# Side-chain changes in a minibinder against a zinc ribbon protein

A loop tyrosine, just beyond a pair of cysteines, marks the site considered here on a zinc ribbon domain-containing protein from Pseudomonadota. The binder is an 84-residue miniprotein. All structures and outcomes are computed rather than measured, and real binding may differ.

Target sequence: MGSFVSFQCKFCRYEESSIGVGHGKTTSPFLALYRCQHCNTFGSTWIYENKIPRCSSCYDDALTLLPDDVRKVNCPKCGEPGVITPKEGSWE

Starting binder: NKKLRRIYEDGKIDARLIRETLREMKKGVSPSYVREVYKHGRAFVRVIRRNIKANAKSDKKAVRKLRIILRVLERLLRKLAANQ

Predicted structure:
Amino acid sequence: MGSFVSFQCKFCRYEESSIGVGHGKTTSPFLALYRCQHCNTFGSTWIYENKIPRCSSCYDDALTLLPDDVRKVNCPKCGEPGVITPKEGSWE
Amino acid sequence: NKKLRRIYEDGKIDARLIRETLREMKKGVSPSYVREVYKHGRAFVRVIRRNIKANAKSDKKAVRKLRIILRVLERLLRKLAANQ
Repeated sequence: MGSFVSFQCKFCRYEESSIGVGHGKTTSPFLALYRCQHCNTFGSTWIYENKIPRCSSCYDDALTLLPDDVRKVNCPKCGEPGVITPKEGSWE
Repeated sequence: NKKLRRIYEDGKIDARLIRETLREMKKGVSPSYVREVYKHGRAFVRVIRRNIKANAKSDKKAVRKLRIILRVLERLLRKLAANQ
């Protein structure tokens, strides 16, 4: 139900080693995968009640929400092609 | 200040999420789920602390509210950590 993904840019030093996405036993709350347009990072944020989704690092709301199963993406730092990779493990 | 008010309101929402998580732990919730709640809660505490420092002299009323919600969140996060 919940999973983890990672990202490592092959062209620059940007990486994210573990981003939780999805939900536990219930469909709410859930972690939505995002790219922050302000600080140029991938991350996840809780979708819960009427809260506006915000970047976990900089609190900005200029986010592009991504599908949980997205794979082909551009690196948010350098713009070069990259891949969001599923990791082993789950959370509920 | 609209930003500080939104941080305060988001803090109340996050506190509800953490309280619900603590309640579910009594029924047997995944440790990984609790870790994700804790990780994101700690990240939000850093946002609150940053904004307290940045606005301590310019908006004392809003900062007082942020200190209140910070105290609530820190207590709840300590309970999450203790019940892992």

Two binder helices face the target. Ile7 of helix 1 and Phe44 and Val47 of helix 2 surround target Tyr59, while binder Leu17, Tyr33, Val37 and His40 meet target Trp46. Each design is built from and compared with the working design, the best one up to that point.

## The Tyr59 loop and the neighboring strands

The design I7L/R50K is computed to be strongly unfavorable. Beforehand, binder Ile7 rests on target Tyr59, and Arg50 of helix 2 hydrogen-bonds to the backbone of target Ser57. The variant cannot be placed reliably on the target, so its contacts are unknown and neither change can be blamed alone.

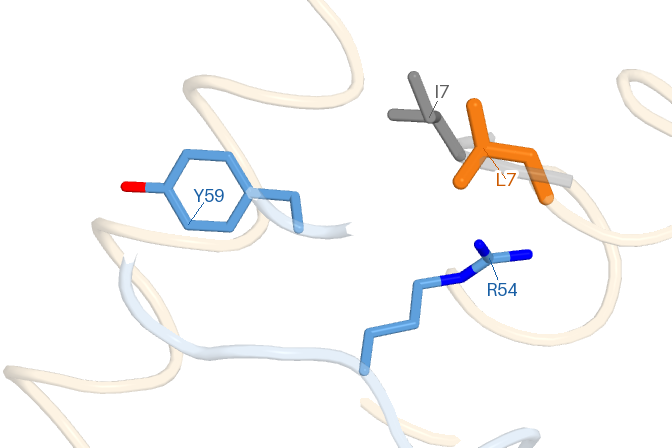
I7L near target Arg54 and Tyr59, with the old side chain gray, the new one orange and target residues blue. In every panel, a dashed line is a polar contact in that particular model; a bond that most other predictions lack is treated as absent in the text.

H40K, in helix 2, is predicted to be unfavorable. The histidine lies against target Leu31 and Trp46, whereas lysine keeps Trp46, loses Leu31 and hydrogen-bonds to target Ser44. These polar contacts apparently do not replace the fit of a compact ring.

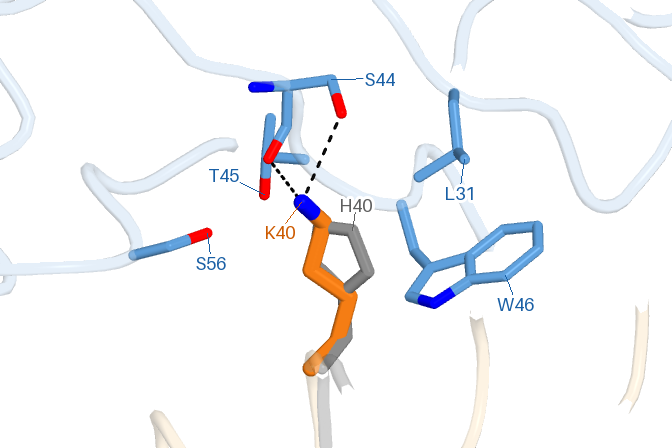
H40K with target Leu31, Ser44, Thr45, Trp46 and Ser56.

For S30R/R50H, the computed effect is unfavorable. Binder loop residue 30 touches target Glu92 as either serine or arginine, but His50 loses the hydrogen bond to the target Ser57 backbone and finds no lasting partner. Its shorter reach is a plausible cause, although the changes are not separated.

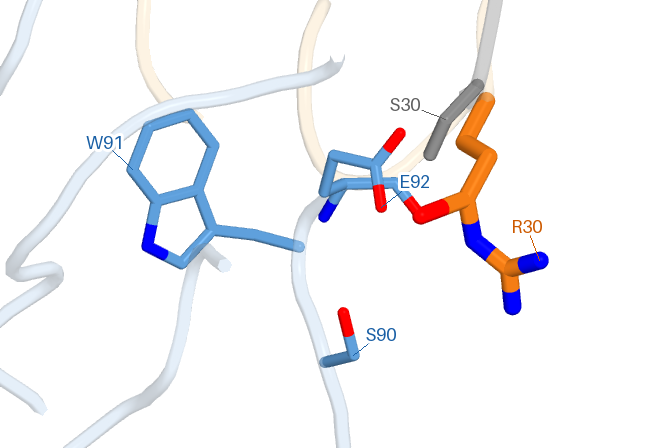
S30R beside target Ser90, Trp91 and Glu92.

K3R/V47I is computed to be favorable and becomes the working design. In helix 1, Lys3 only grazes target Tyr59, while Arg3 lies against it. In helix 2, Ile47 keeps valine's contact with that tyrosine and also reaches target Ser57. Fuller enclosure of the loop may explain the gain, through either change or both.

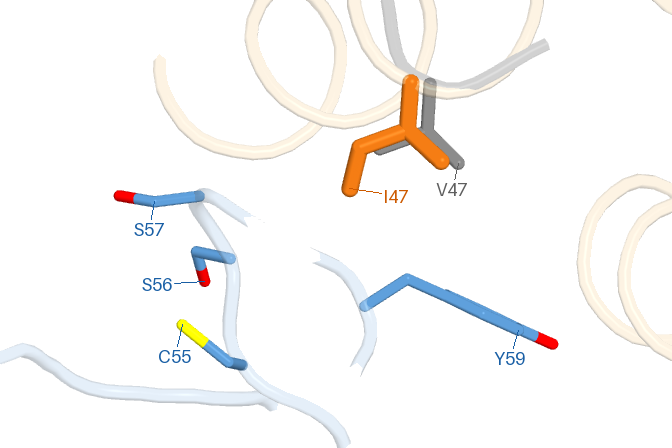
V47I facing target Cys55, Ser56, Ser57 and Tyr59.

## Around target Arg54 and Tyr59

D10T has a strongly unfavorable predicted effect. Threonine in helix 1 preserves the packing against target Lys51 and Tyr59 and the hydrogen bond to the latter, but not aspartate's salt bridge to target Arg54. Binder Arg3 and Leu17 also part from target Tyr59 and Tyr48, respectively. The acid probably matters because it offsets positive charge here, including that of binder Arg6.

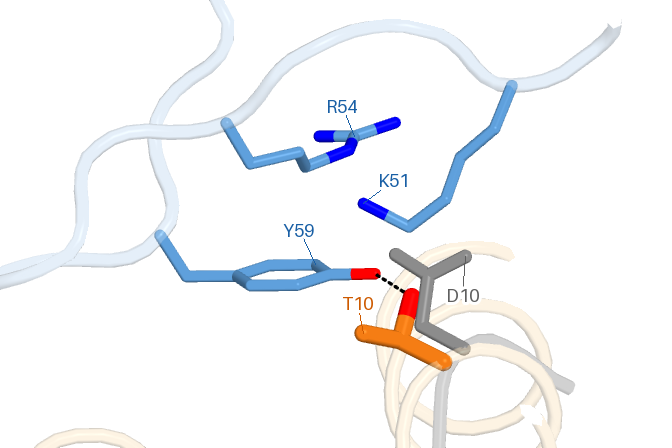
D10T with target Lys51, Arg54 and Tyr59.

The helix 1 charge reversal R6D is computed to be favorable and is kept. Arg6 places a positive charge beside target Arg54, whereas Asp6 forms a salt bridge with it, displacing binder Asp10. The new residue also packs against target Tyr59 and retains the backbone hydrogen bond to it. Turning repulsion into attraction is the likely benefit.

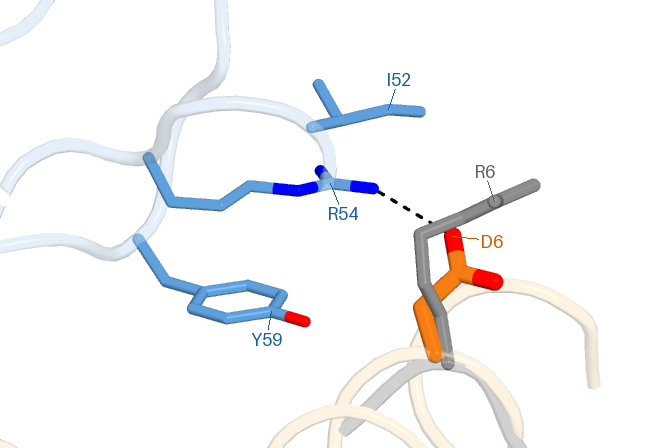
R6D near target Ile52, Arg54 and Tyr59.

With I47H, the prediction is unfavorable. Both side chains touch target Tyr59, but that tyrosine loses its contact with binder Arg3 and its backbone hydrogen bond with binder Asp6. Despite gains elsewhere, a polar ring seems to suit this spot less well than isoleucine.

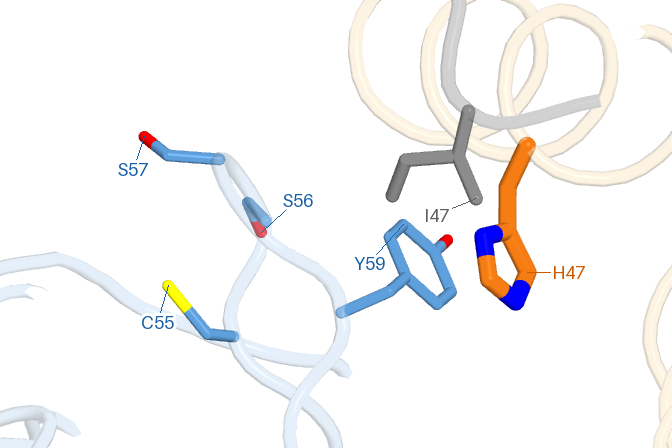
I47H facing target Cys55, Ser56, Ser57 and Tyr59.

## The tryptophan surface and its rim

Y33F is computed to be strongly unfavorable. Tyr33 of helix 2 sits against target Trp46 and Trp91, and with phenylalanine no dependable arrangement of the complex emerges. Only a hydroxyl is removed, and it has no modelled hydrogen bond to the target, so the contacts do not explain so large an effect.

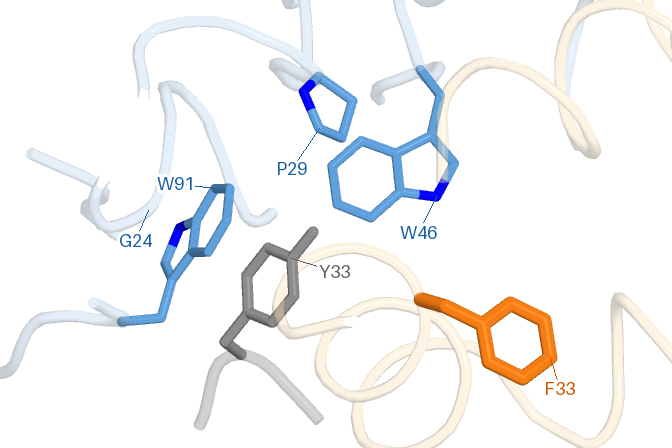
Y33F laid onto the earlier design's pose, with target Gly24, Pro29, Trp46 and Trp91.

K27R comes out essentially neutral and is not adopted. Lys27 of helix 1 just brushes target Lys25, and arginine makes no persistent contact, as might be expected at a peripheral position.

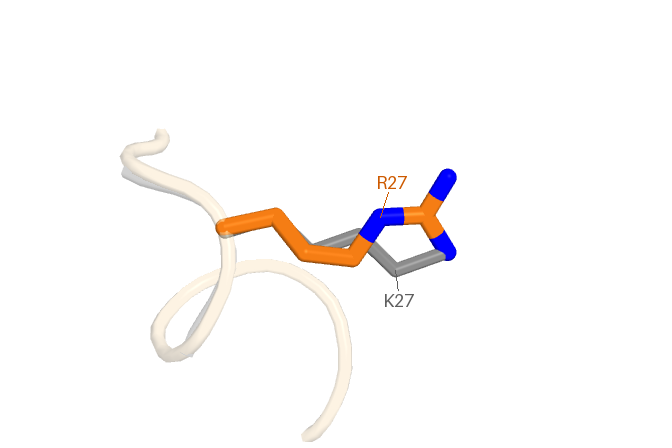
K27R, with no target residue close enough to be drawn.

Together, Y33L/I47L are predicted to be unfavorable. The leucines keep the same target partners, Trp46 and Trp91 for position 33 and Tyr59 for position 47, but binder His40 loses its hydrogen bond and packing with target Ser44. Altered side-chain shapes may shift helix 2, though the share of each change is unknown.

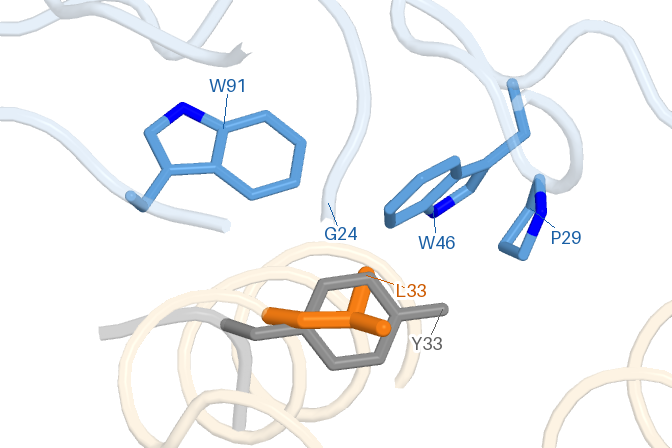
Y33L with target Gly24, Pro29, Trp46 and Trp91.

S32A is computed to be favorable and joins the working design. Near the start of helix 2, serine touches target Trp91, whereas alanine meets target Phe4, and binder Ser30 takes up the Trp91 contact. Salt bridges also rearrange: binder Asp10 replaces Asp14 at target Lys51, binder Glu24 pairs with target Lys25, and binder Arg16 releases target Glu49. A small nonpolar group may settle more readily on this aromatic surface.

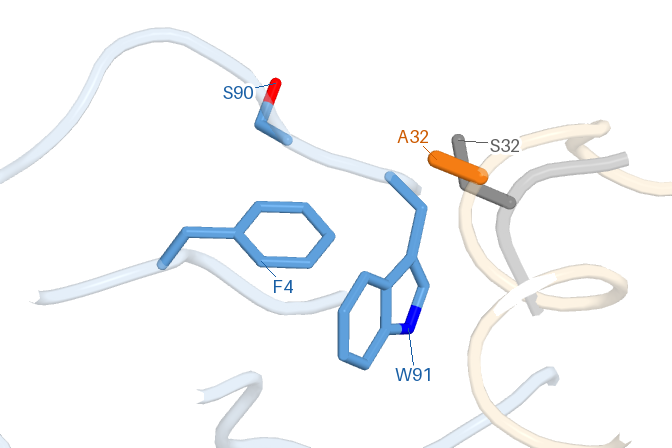
S32A beside target Phe4, Ser90 and Trp91.

## Polar positions along both helices

The computed effect of D6K is unfavorable. Lysine keeps the backbone hydrogen bond to target Tyr59 but replaces the salt bridge to target Arg54 with a close approach of like charges. Binder Asp10 resumes pairing with that arginine, apparently without making up for the repulsion, which agrees with the R6D result.

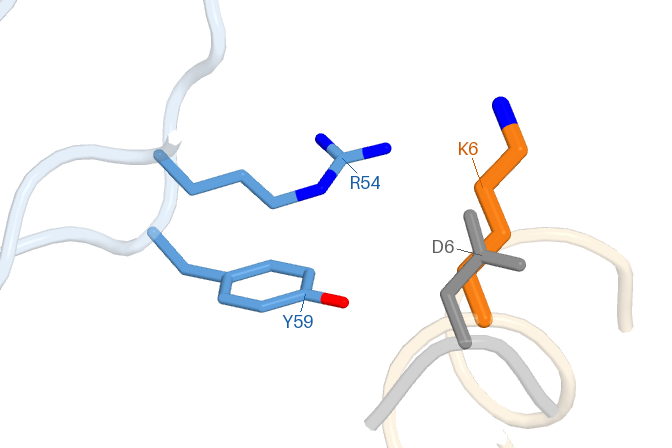
D6K with target Arg54 and Tyr59.

E36N, in helix 2, is computed to be unfavorable. Glutamate spans target Phe4 and Trp91, while the shorter asparagine touches Phe4 and Leu31. Binder Ala32 gains contact with target Trp91, yet glutamate's length or charge seems better suited to this patch.

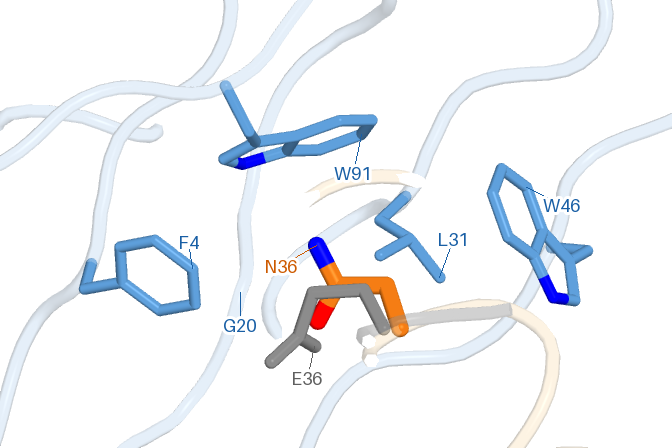
E36N among target Phe4, Gly20, Leu31, Trp46 and Trp91.

The prediction for K2Y/H40N is unfavorable. Binder Tyr2 removes a positive charge near target Arg54 and reaches target Tyr59, which binder Arg3 leaves. Binder Asn40 touches target Trp46 but gives up histidine's packing with target Leu31 and Ser44 and its hydrogen bonds to target Ser44 and Ser56. Given H40K, position 40 is the likelier cause, although this design does not isolate it.

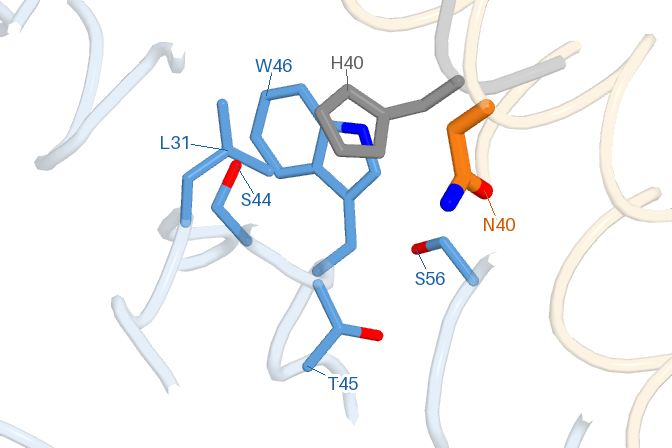
H40N with target Leu31, Ser44, Thr45, Trp46 and Ser56.

E24D is computed to be about neutral, and Glu24 stays. Shortening this helix 1 side chain reduces its salt bridge with target Lys25 to a glancing contact, suggesting that the pairing contributes little.

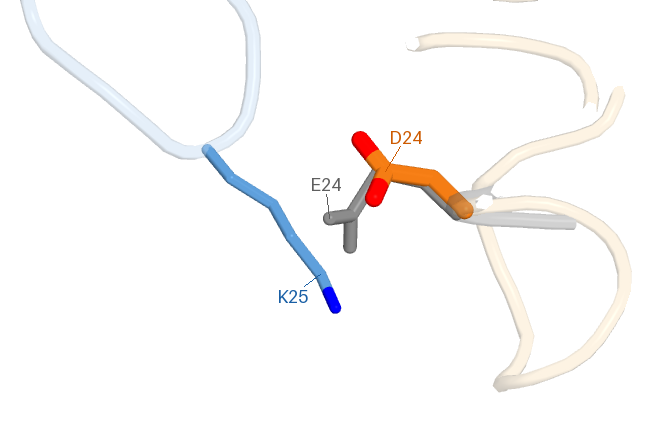
E24D beside target Lys25.

D6E/I13W leaves the prediction essentially unchanged and is not carried forward. Binder Glu6 retains the salt bridge to target Arg54 and the backbone hydrogen bond to target Tyr59, though not the packing against it. Further along helix 1, Trp13 adds target Pro29 and Trp46 to isoleucine's partners, Tyr48 and Lys51. Both changes may be tolerated, or their effects may cancel.

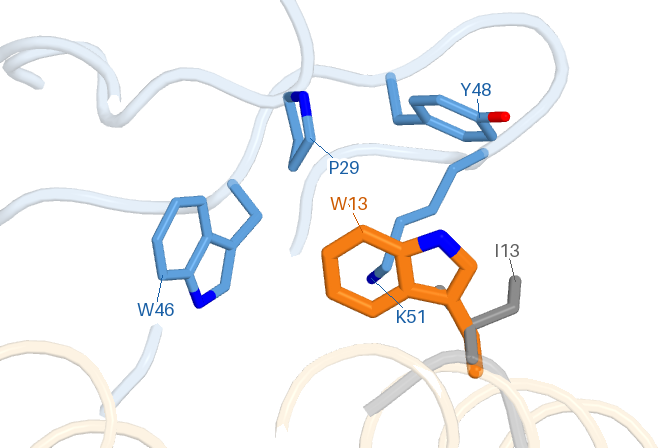
I13W with target Pro29, Trp46, Tyr48 and Lys51.

## The interface as a whole

The best design carries K3R/R6D/S32A/V47I. It is computed to be far more favorable than the starting binder, and its interface is predicted with confidence.

Final binder: NKRLRDIYEDGKIDARLIRETLREMKKGVSPAYVREVYKHGRAFVRIIRRNIKANAKSDKKAVRKLRIILRVLERLLRKLAANQ

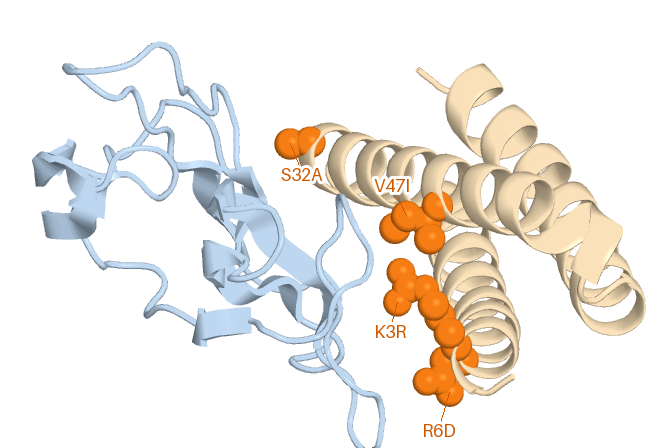
The final complex, with the target pale blue, the binder pale orange and side chains that differ from the start as orange spheres.

The predictions favor a binder that encloses target Tyr59, here with Arg3, Ile7, Phe44 and the branched, nonpolar Ile47, while binder Arg50 reaches the target Ser57 backbone. Support for Arg3, Ile7 and Arg50 comes from paired changes, and for Phe44 only from its contact. Opposite target Arg54 and Lys51, acids are favored at binder positions 6 and 10.

On the surface formed by target Phe4, Leu31, Trp46 and Trp91, the predictions favor a small nonpolar residue at binder position 32, tyrosine at 33, glutamate at 36 and histidine at 40. They argue against a positive charge at 6, threonine at 10, a polar ring at 47, and even the conservative phenylalanine at 33. Like-for-like changes at rim positions 24 and 27 make little predicted difference.